An arginine on one strand of the PLAT domain-containing protein from Mucor marked the site for this 87-residue minibinder. All of the structures and outcomes described here were computed from models of the interface, and none was measured.

Target sequence: MPLNIPFQTYIQTMKSFWLYLLSTLVVSSQAFCIYNHTPDTAFFMRQMTMNTGGTYSSRFKNENFRPEEKDCCSYTNSDCNKSGGPGDIITIAFLGNYNGVDNDHWFTATLPAGGWLDLYGGGSTGEAVSVRGHEADGTLFSPEIQVDVKGILLT

Starting binder: QLDGIKLEISKGGLKPSALPGAADSDFLRVTVTNESDRERDVTVKAVDKDDPSKVLGAIFRIKLDAGETKTVVFEVPKGAQPTVVVN

The two are predicted to dock like this:
Amino acid sequence: MPLNIPFQTYIQTMKSFWLYLLSTLVVSSQAFCIYNHTPDTAFFMRQMTMNTGGTYSSRFKNENFRPEEKDCCSYTNSDCNKSGGPGDIITIAFLGNYNGVDNDHWFTATLPAGGWLDLYGGGSTGEAVSVRGHEADGTLFSPEIQVDVKGILLT
Amino acid sequence: QLDGIKLEISKGGLKPSALPGAADSDFLRVTVTNESDRERDVTVKAVDKDDPSKVLGAIFRIKLDAGETKTVVFEVPKGAQPTVVVN
């Protein structure tokens, strides 16, 4: 067997494999995601009723969403998105916990069912959380945020 | 520019080193005070100075009791020219 089997054929196969892997990762991203980029705030978060087929108990939630964490729900899951499409606007309610004390200032934020939110904020009590939104294709989305909501809007 | 609503605007409000991607963003801290004698429900957003239809960052809806102050932080693209709008 020739020891000079085309090295370039092997490299081309490996490059094609990596390109295929990258493209499959992009195609398999079918969810909304929330990213906690705060230095020290955990959140209780729960999806509200807009554009969901889920019940109170089956809708997206995370009761202890900590710094550096990511949490997602597929927009093809009717509990998280009724239509199965990435463009529906959904709403999530957030309650922050800082230094072991629940913040009594709820806020809500909108996002596309295929997009994501990035949460930023200082560690001081009462500081507003800064929120960046994106659509599924990575273009910027301007979330609508209701600030300082008293009580839980769980319907 | 809304009657009875005072804005105070400053840059920075978040530590850049604590935020992923902070090098790609500027932060605009906006303090909103209701100087009127009744509860107000206001919307605050940052828009491009040269194109007010272009919203930069989130849109905040804020309920303020008489005399109350609340603060929101906008993340805008680095080098953007934001103007804060209240309605």

That arginine, target R132, met binder S25 and E75. Nearby, I59 and R61 on the binder's fourth strand made backbone hydrogen bonds with target P143, I145 and V147.

Trial 1 made L19F, in a loop that grazed target H37, and F60L, where the fourth-strand ring lay against target I145 and V147. The pair was predicted to be very harmful. F19 reached target H37, D118, Y120 and R132, but L60 kept only target I145, and binder R61 lost its salt bridge to target E144. Poorer packing along the strand may have outweighed the loop's gains.

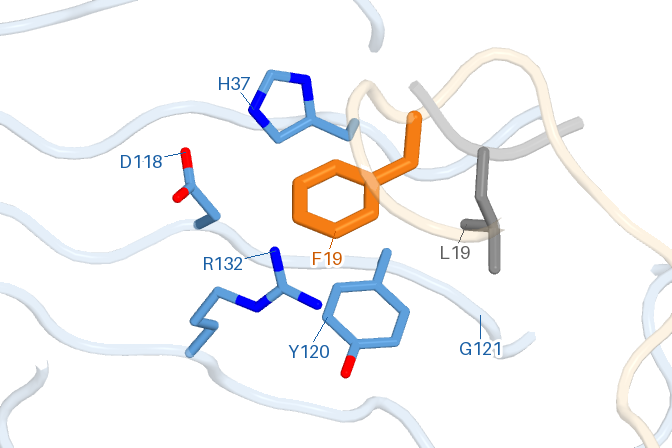
L19F beside target H37, D118, Y120 and R132, with the old side chain gray, the new one orange and target residues blue. These views use one predicted model apiece and draw its polar contacts as dashes; the text counts only contacts that most of the models share.

Trial 2 combined F60E, at the ring covering target I145 and V147, with V72L, at a fifth-strand residue that brushed target V147. These were predicted to be severely damaging, and the binder could not be placed reliably. A carboxylate probably suited that hydrophobic patch poorly, though V72L may have contributed.

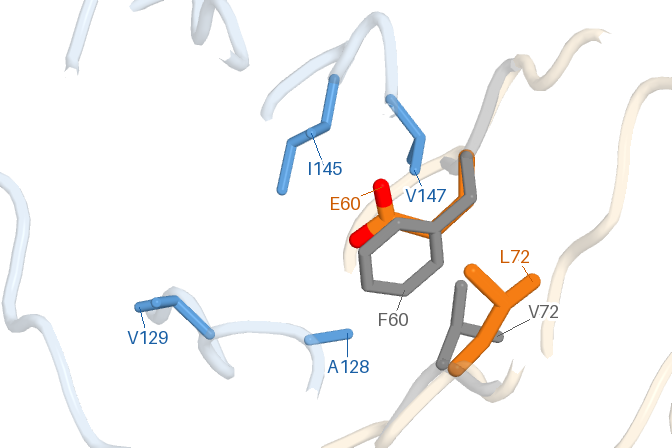
F60E and V72L laid onto the earlier pose, near target A128, V129, I145 and V147.

Trial 3 tried F60R at the same patch with R61K, where the arginine lay along target E144 and Q146 and formed a salt bridge with the former. The substitutions were predicted to be highly harmful, leaving no dependable binding mode. Since lysine kept the charge at 61, exchanging the ring for a charged group seemed the likelier cause.

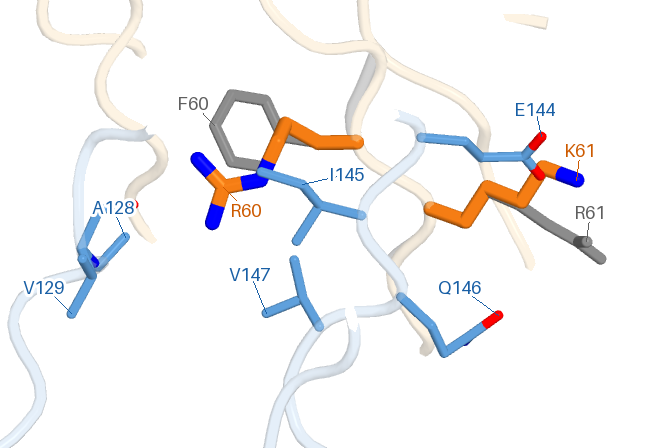
R61K and F60R laid onto the earlier pose, along target E144, I145, Q146 and V147.

Trial 4 introduced L14I, in a loop resting on target G121, and V72I, where the valine lightly touched target V147. This was predicted to be helpful, and the variant replaced the start as the working design. I14 kept its contact and added target E127, while I72 only skimmed target A128 and V147. A better fit at similar hydrophobicity was plausible, but neither substitution was tested alone.

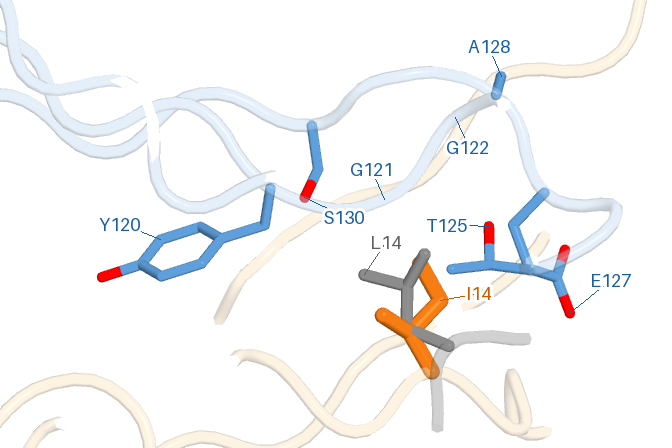
L14I among target Y120, G121, T125 and E127.

Trial 5 made R61Q and E75Q. Binder R61 had paired with target E144, while E75, on the fifth strand, lay against target Y120 and formed a salt bridge with target R132. Together they were predicted to be very damaging, and no trustworthy pose emerged. Both charge pairs were removed at once, which may have mattered without either being essential on its own.

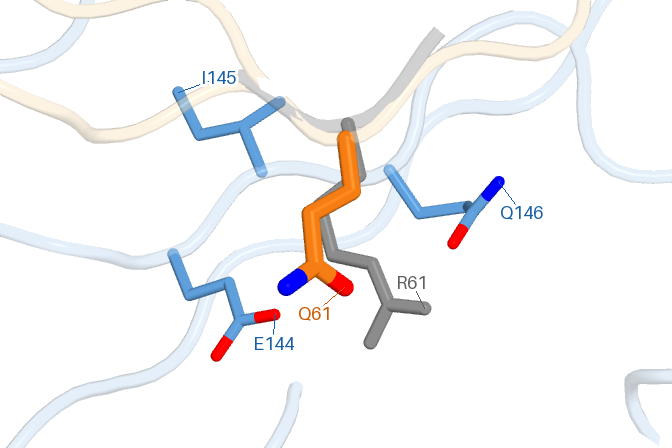
R61Q laid onto the earlier pose, beside target E144, I145 and Q146.

Trial 6 paired L19D, where the leucine now sat against target H37, with I62M, at a fourth-strand residue that scarcely reached target V147. Predicted to be advantageous, both entered the working design. D19 touched target H37 and hydrogen-bonded to target Y120, despite the like charge of target D118 nearby. M62 settled onto target V147, and binder R61 gained a backbone hydrogen bond to target Q146. The flexible methionine's reach, the new polar contacts or both could explain the gain.

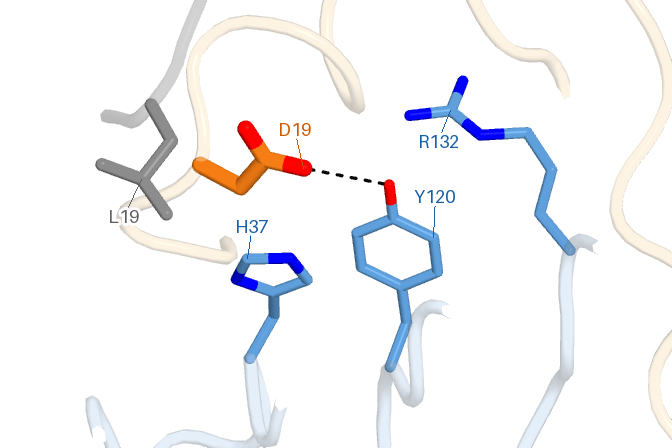
L19D with target H37, Y120 and R132.

Trial 7 changed two loop alanines through A18G and A58V. The first had grazed target E68, and the second nestled against target P143 and I145. The result was predicted to be strongly harmful. The binder shifted, V58 retained only target I145, and the hydrogen bonds from binder D19 and S25 to target Y120 and R132 disappeared. Valine may have been too bulky beside the paired strands, or glycine may have loosened its loop.

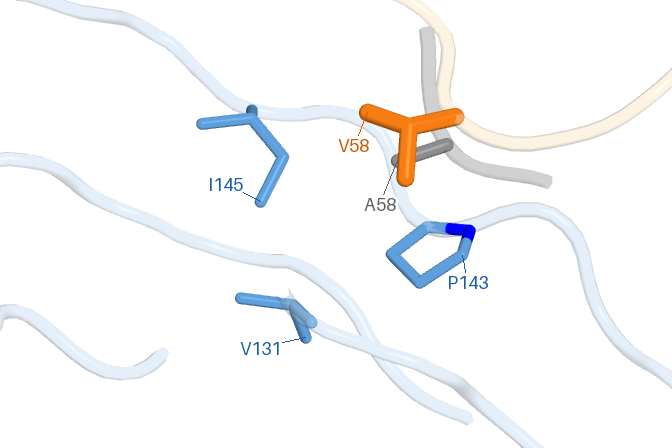
A58V near target V131, P143 and I145.

Trial 8 made A18D, at the alanine just touching target E68, and E75V, at the glutamate that met target Y120 and paired with target R132. The combination was predicted to be helpful and was carried forward. D18 had no lasting target contact, V75 lay against target S130 and R132, and the backbone of binder G13 bonded to target E127. Valine favors strands and can pack along an arginine's aliphatic stem, which perhaps made up for the salt bridge, although an indirect effect of D18 remained possible.

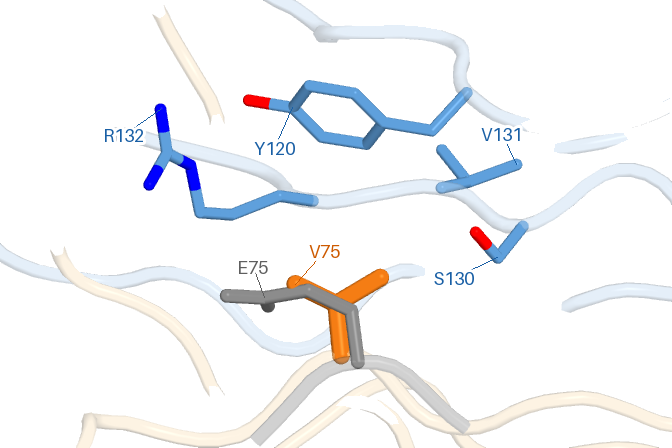
E75V facing target Y120, S130, V131 and R132.

Trial 9 joined F27Y, where the second-strand ring leaned on target Y120, with A58D, at the alanine against target P143 and I145. They were predicted to be severely damaging, and the complex could not be modelled with confidence. Pressing a charge against two nonpolar residues was a likely cost, though the added hydroxyl could not be excluded.

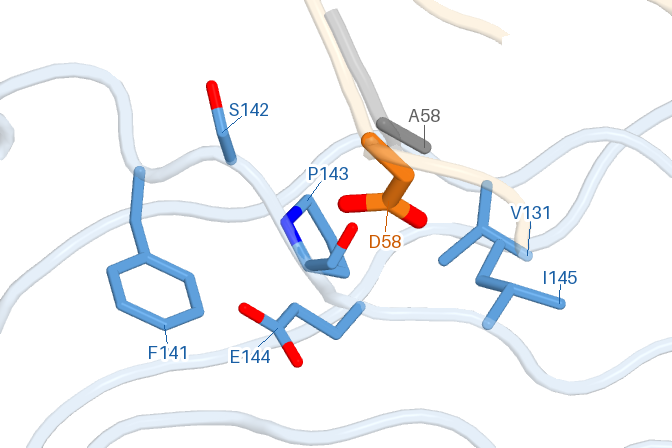
A58D laid onto the earlier pose, near target V131, F141, P143 and I145.

Trial 10 made G21S and S25T. Both old residues hydrogen-bonded to target R132, the loop glycine through its backbone and the second-strand serine through its side chain. The pair was predicted to be harmless but no real gain, so the working design stood. S21 kept the backbone bond, T25 packed against the arginine instead of bonding, and binder D24 formed a salt bridge with it. These exchanges apparently balanced out.

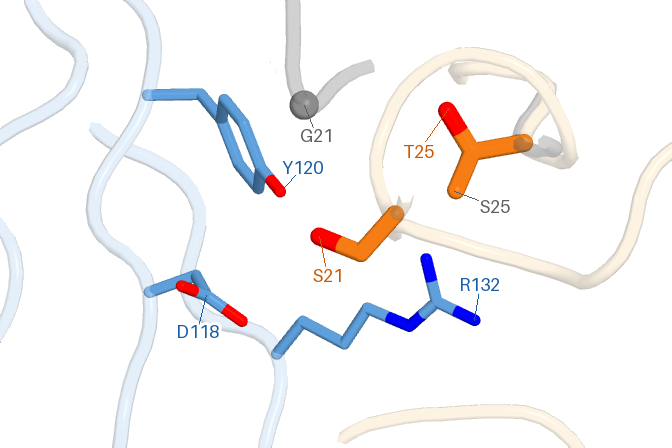
G21S and S25T near target D118, Y120 and R132, with the old binder laid onto the new pose.

Trial 11 brought I59S and M62Q to the fourth strand, where the isoleucine's side chain met target S142 and E144 and the methionine met target V147. This was predicted to be harmful. S59 kept its backbone bonds but lost the packing. Q62 still reached target V147, whereas binder F60 no longer did, and binder R61 lost its salt bridge. The more polar side chains probably supported the strand pairing less well.

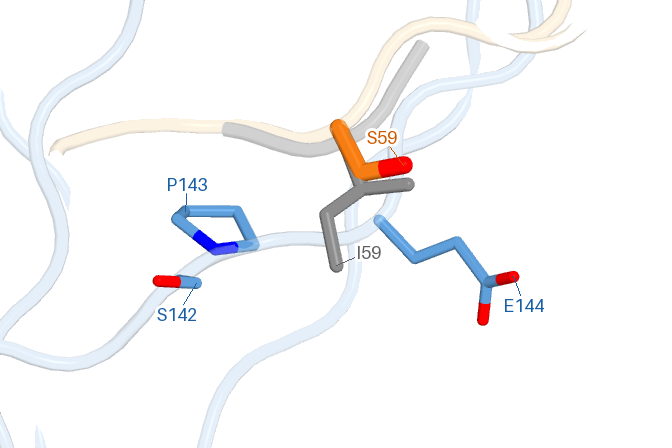
I59S alongside target S142, P143 and E144.

Trial 12 tested M62I, at the contact with target V147, and V75A, at the contact with target S130 and R132. The two were predicted to be damaging. I62 still met target V147, while A75 touched target Y120 and made a backbone bond to target S130 but no longer packed on the arginine. Binder G13, G21 and R61 each lost a backbone hydrogen bond, and new loop contacts with target H37, P39 and D40 seemingly did not compensate.

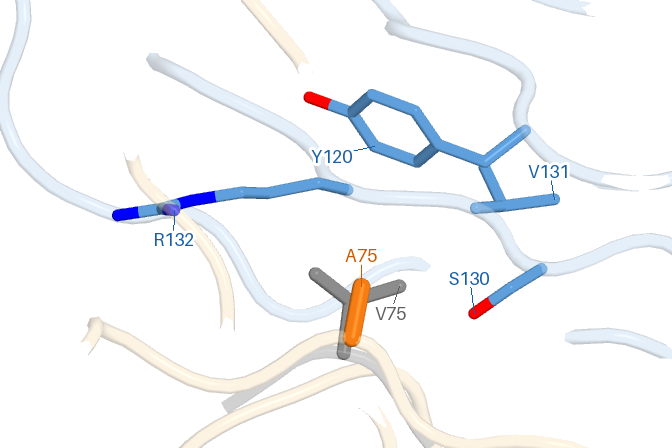
V75A facing target Y120, S130, V131 and R132.

Trial 13 combined R29M, at a second-strand salt bridge to target E127, with F60G, at the ring over target I145 and V147. Predicted to be very harmful, the pair gave no reliable placement. Glycine offers no side chain for packing and tends to weaken strands, a plausible cause alongside the missing charge pair.

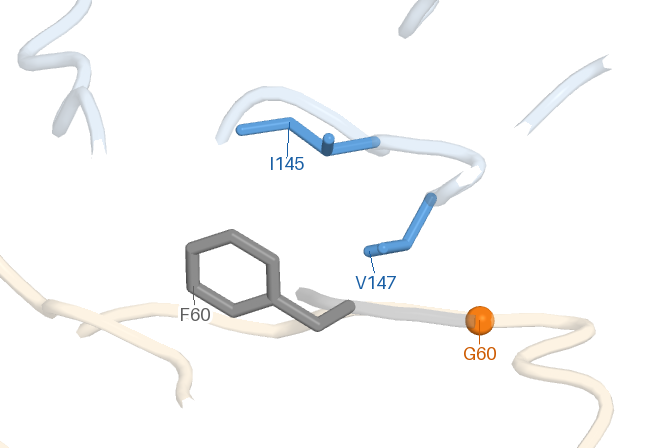
F60G laid onto the earlier pose, beside target I145 and V147.

Trial 14 made G57N, where the loop backbone bonded to target S142, and R61M, at the salt bridge to target E144. The substitutions were predicted to be tolerated, with little net change, and were not kept. N57 added a hydrogen bond to the backbone of target V131, and M61 lay against target E144 with its backbone bonds intact. A long side chain may have sufficed at 61 without a charge, unless N57 offset a loss.

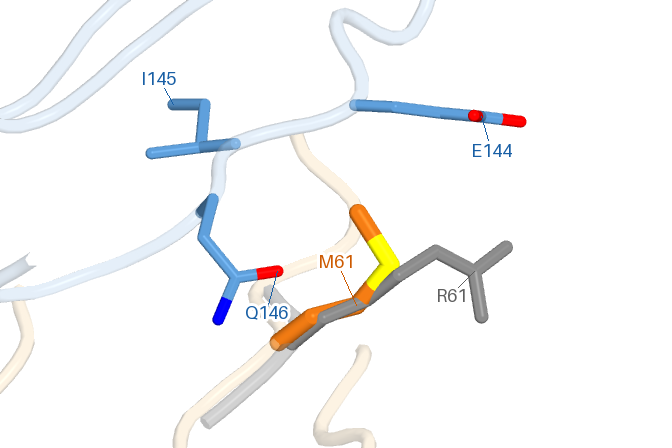
R61M beside target E144, I145 and Q146.

Trial 15 tried D19Y, where the aspartate rested on target H37 and Y120, with R29H, at the arginine paired with target E127. The change was predicted to be harmless, leaving the variant about level and the working design unchanged. Y19 kept both contacts and bonded to the backbone of target G121, while H29 touched target E127 without a salt bridge. Gains and losses may have cancelled.

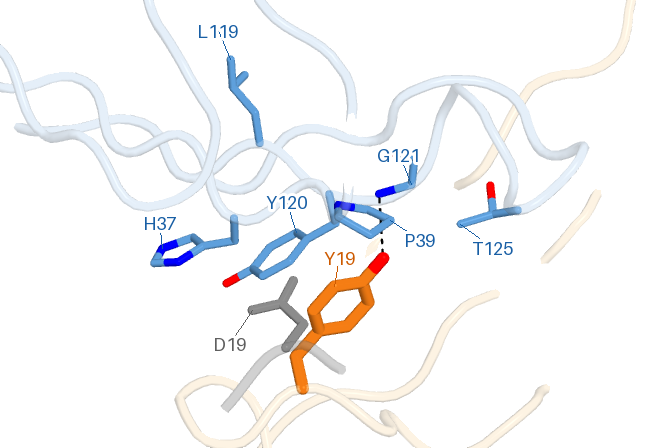
D19Y among target H37, P39, Y120 and G121.

The best design overall came from trial 8 and carried L14I, A18D, L19D, I62M, V72I and E75V. Together these were predicted to be highly advantageous relative to the start, with a confidently modelled interface.

Final binder: QLDGIKLEISKGGIKPSDDPGAADSDFLRVTVTNESDRERDVTVKAVDKDDPSKVLGAIFRMKLDAGETKTIVFVVPKGAQPTVVVN

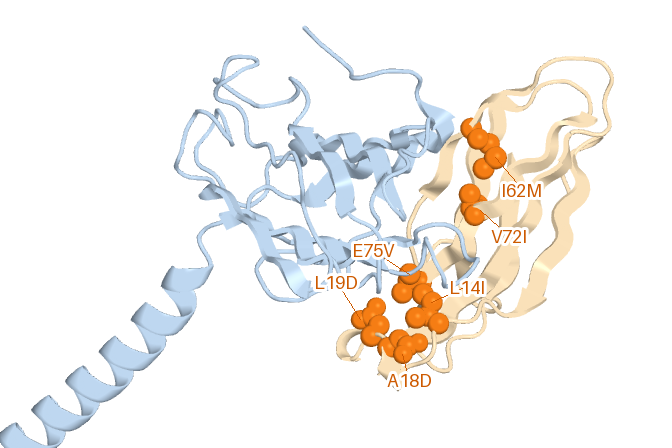
The whole final complex, with the target pale blue, the binder pale orange and side chains that differ from the start as orange spheres.

The predictions favored a binder strand paired with the backbone of target P143 to V147 and backed by nonpolar side chains: a small alanine at 58, isoleucine at 59, phenylalanine at 60 across target I145 and V147, and methionine at 62. Binder position 61 accepted a long side chain, arginine or, alongside G57N, methionine. Around target R132 they favored valine at binder position 75 and polar partners from the 21 to 25 segment. Aspartate or tyrosine suited binder position 19 against target H37 and Y120, as did isoleucine at 14 against target G121. Although substitutions always came in pairs, the predictions argued most strongly against shrinking or charging binder position 60, and also against bulk or charge at 58, polar residues at both 59 and 62, and glutamine at both 61 and 75.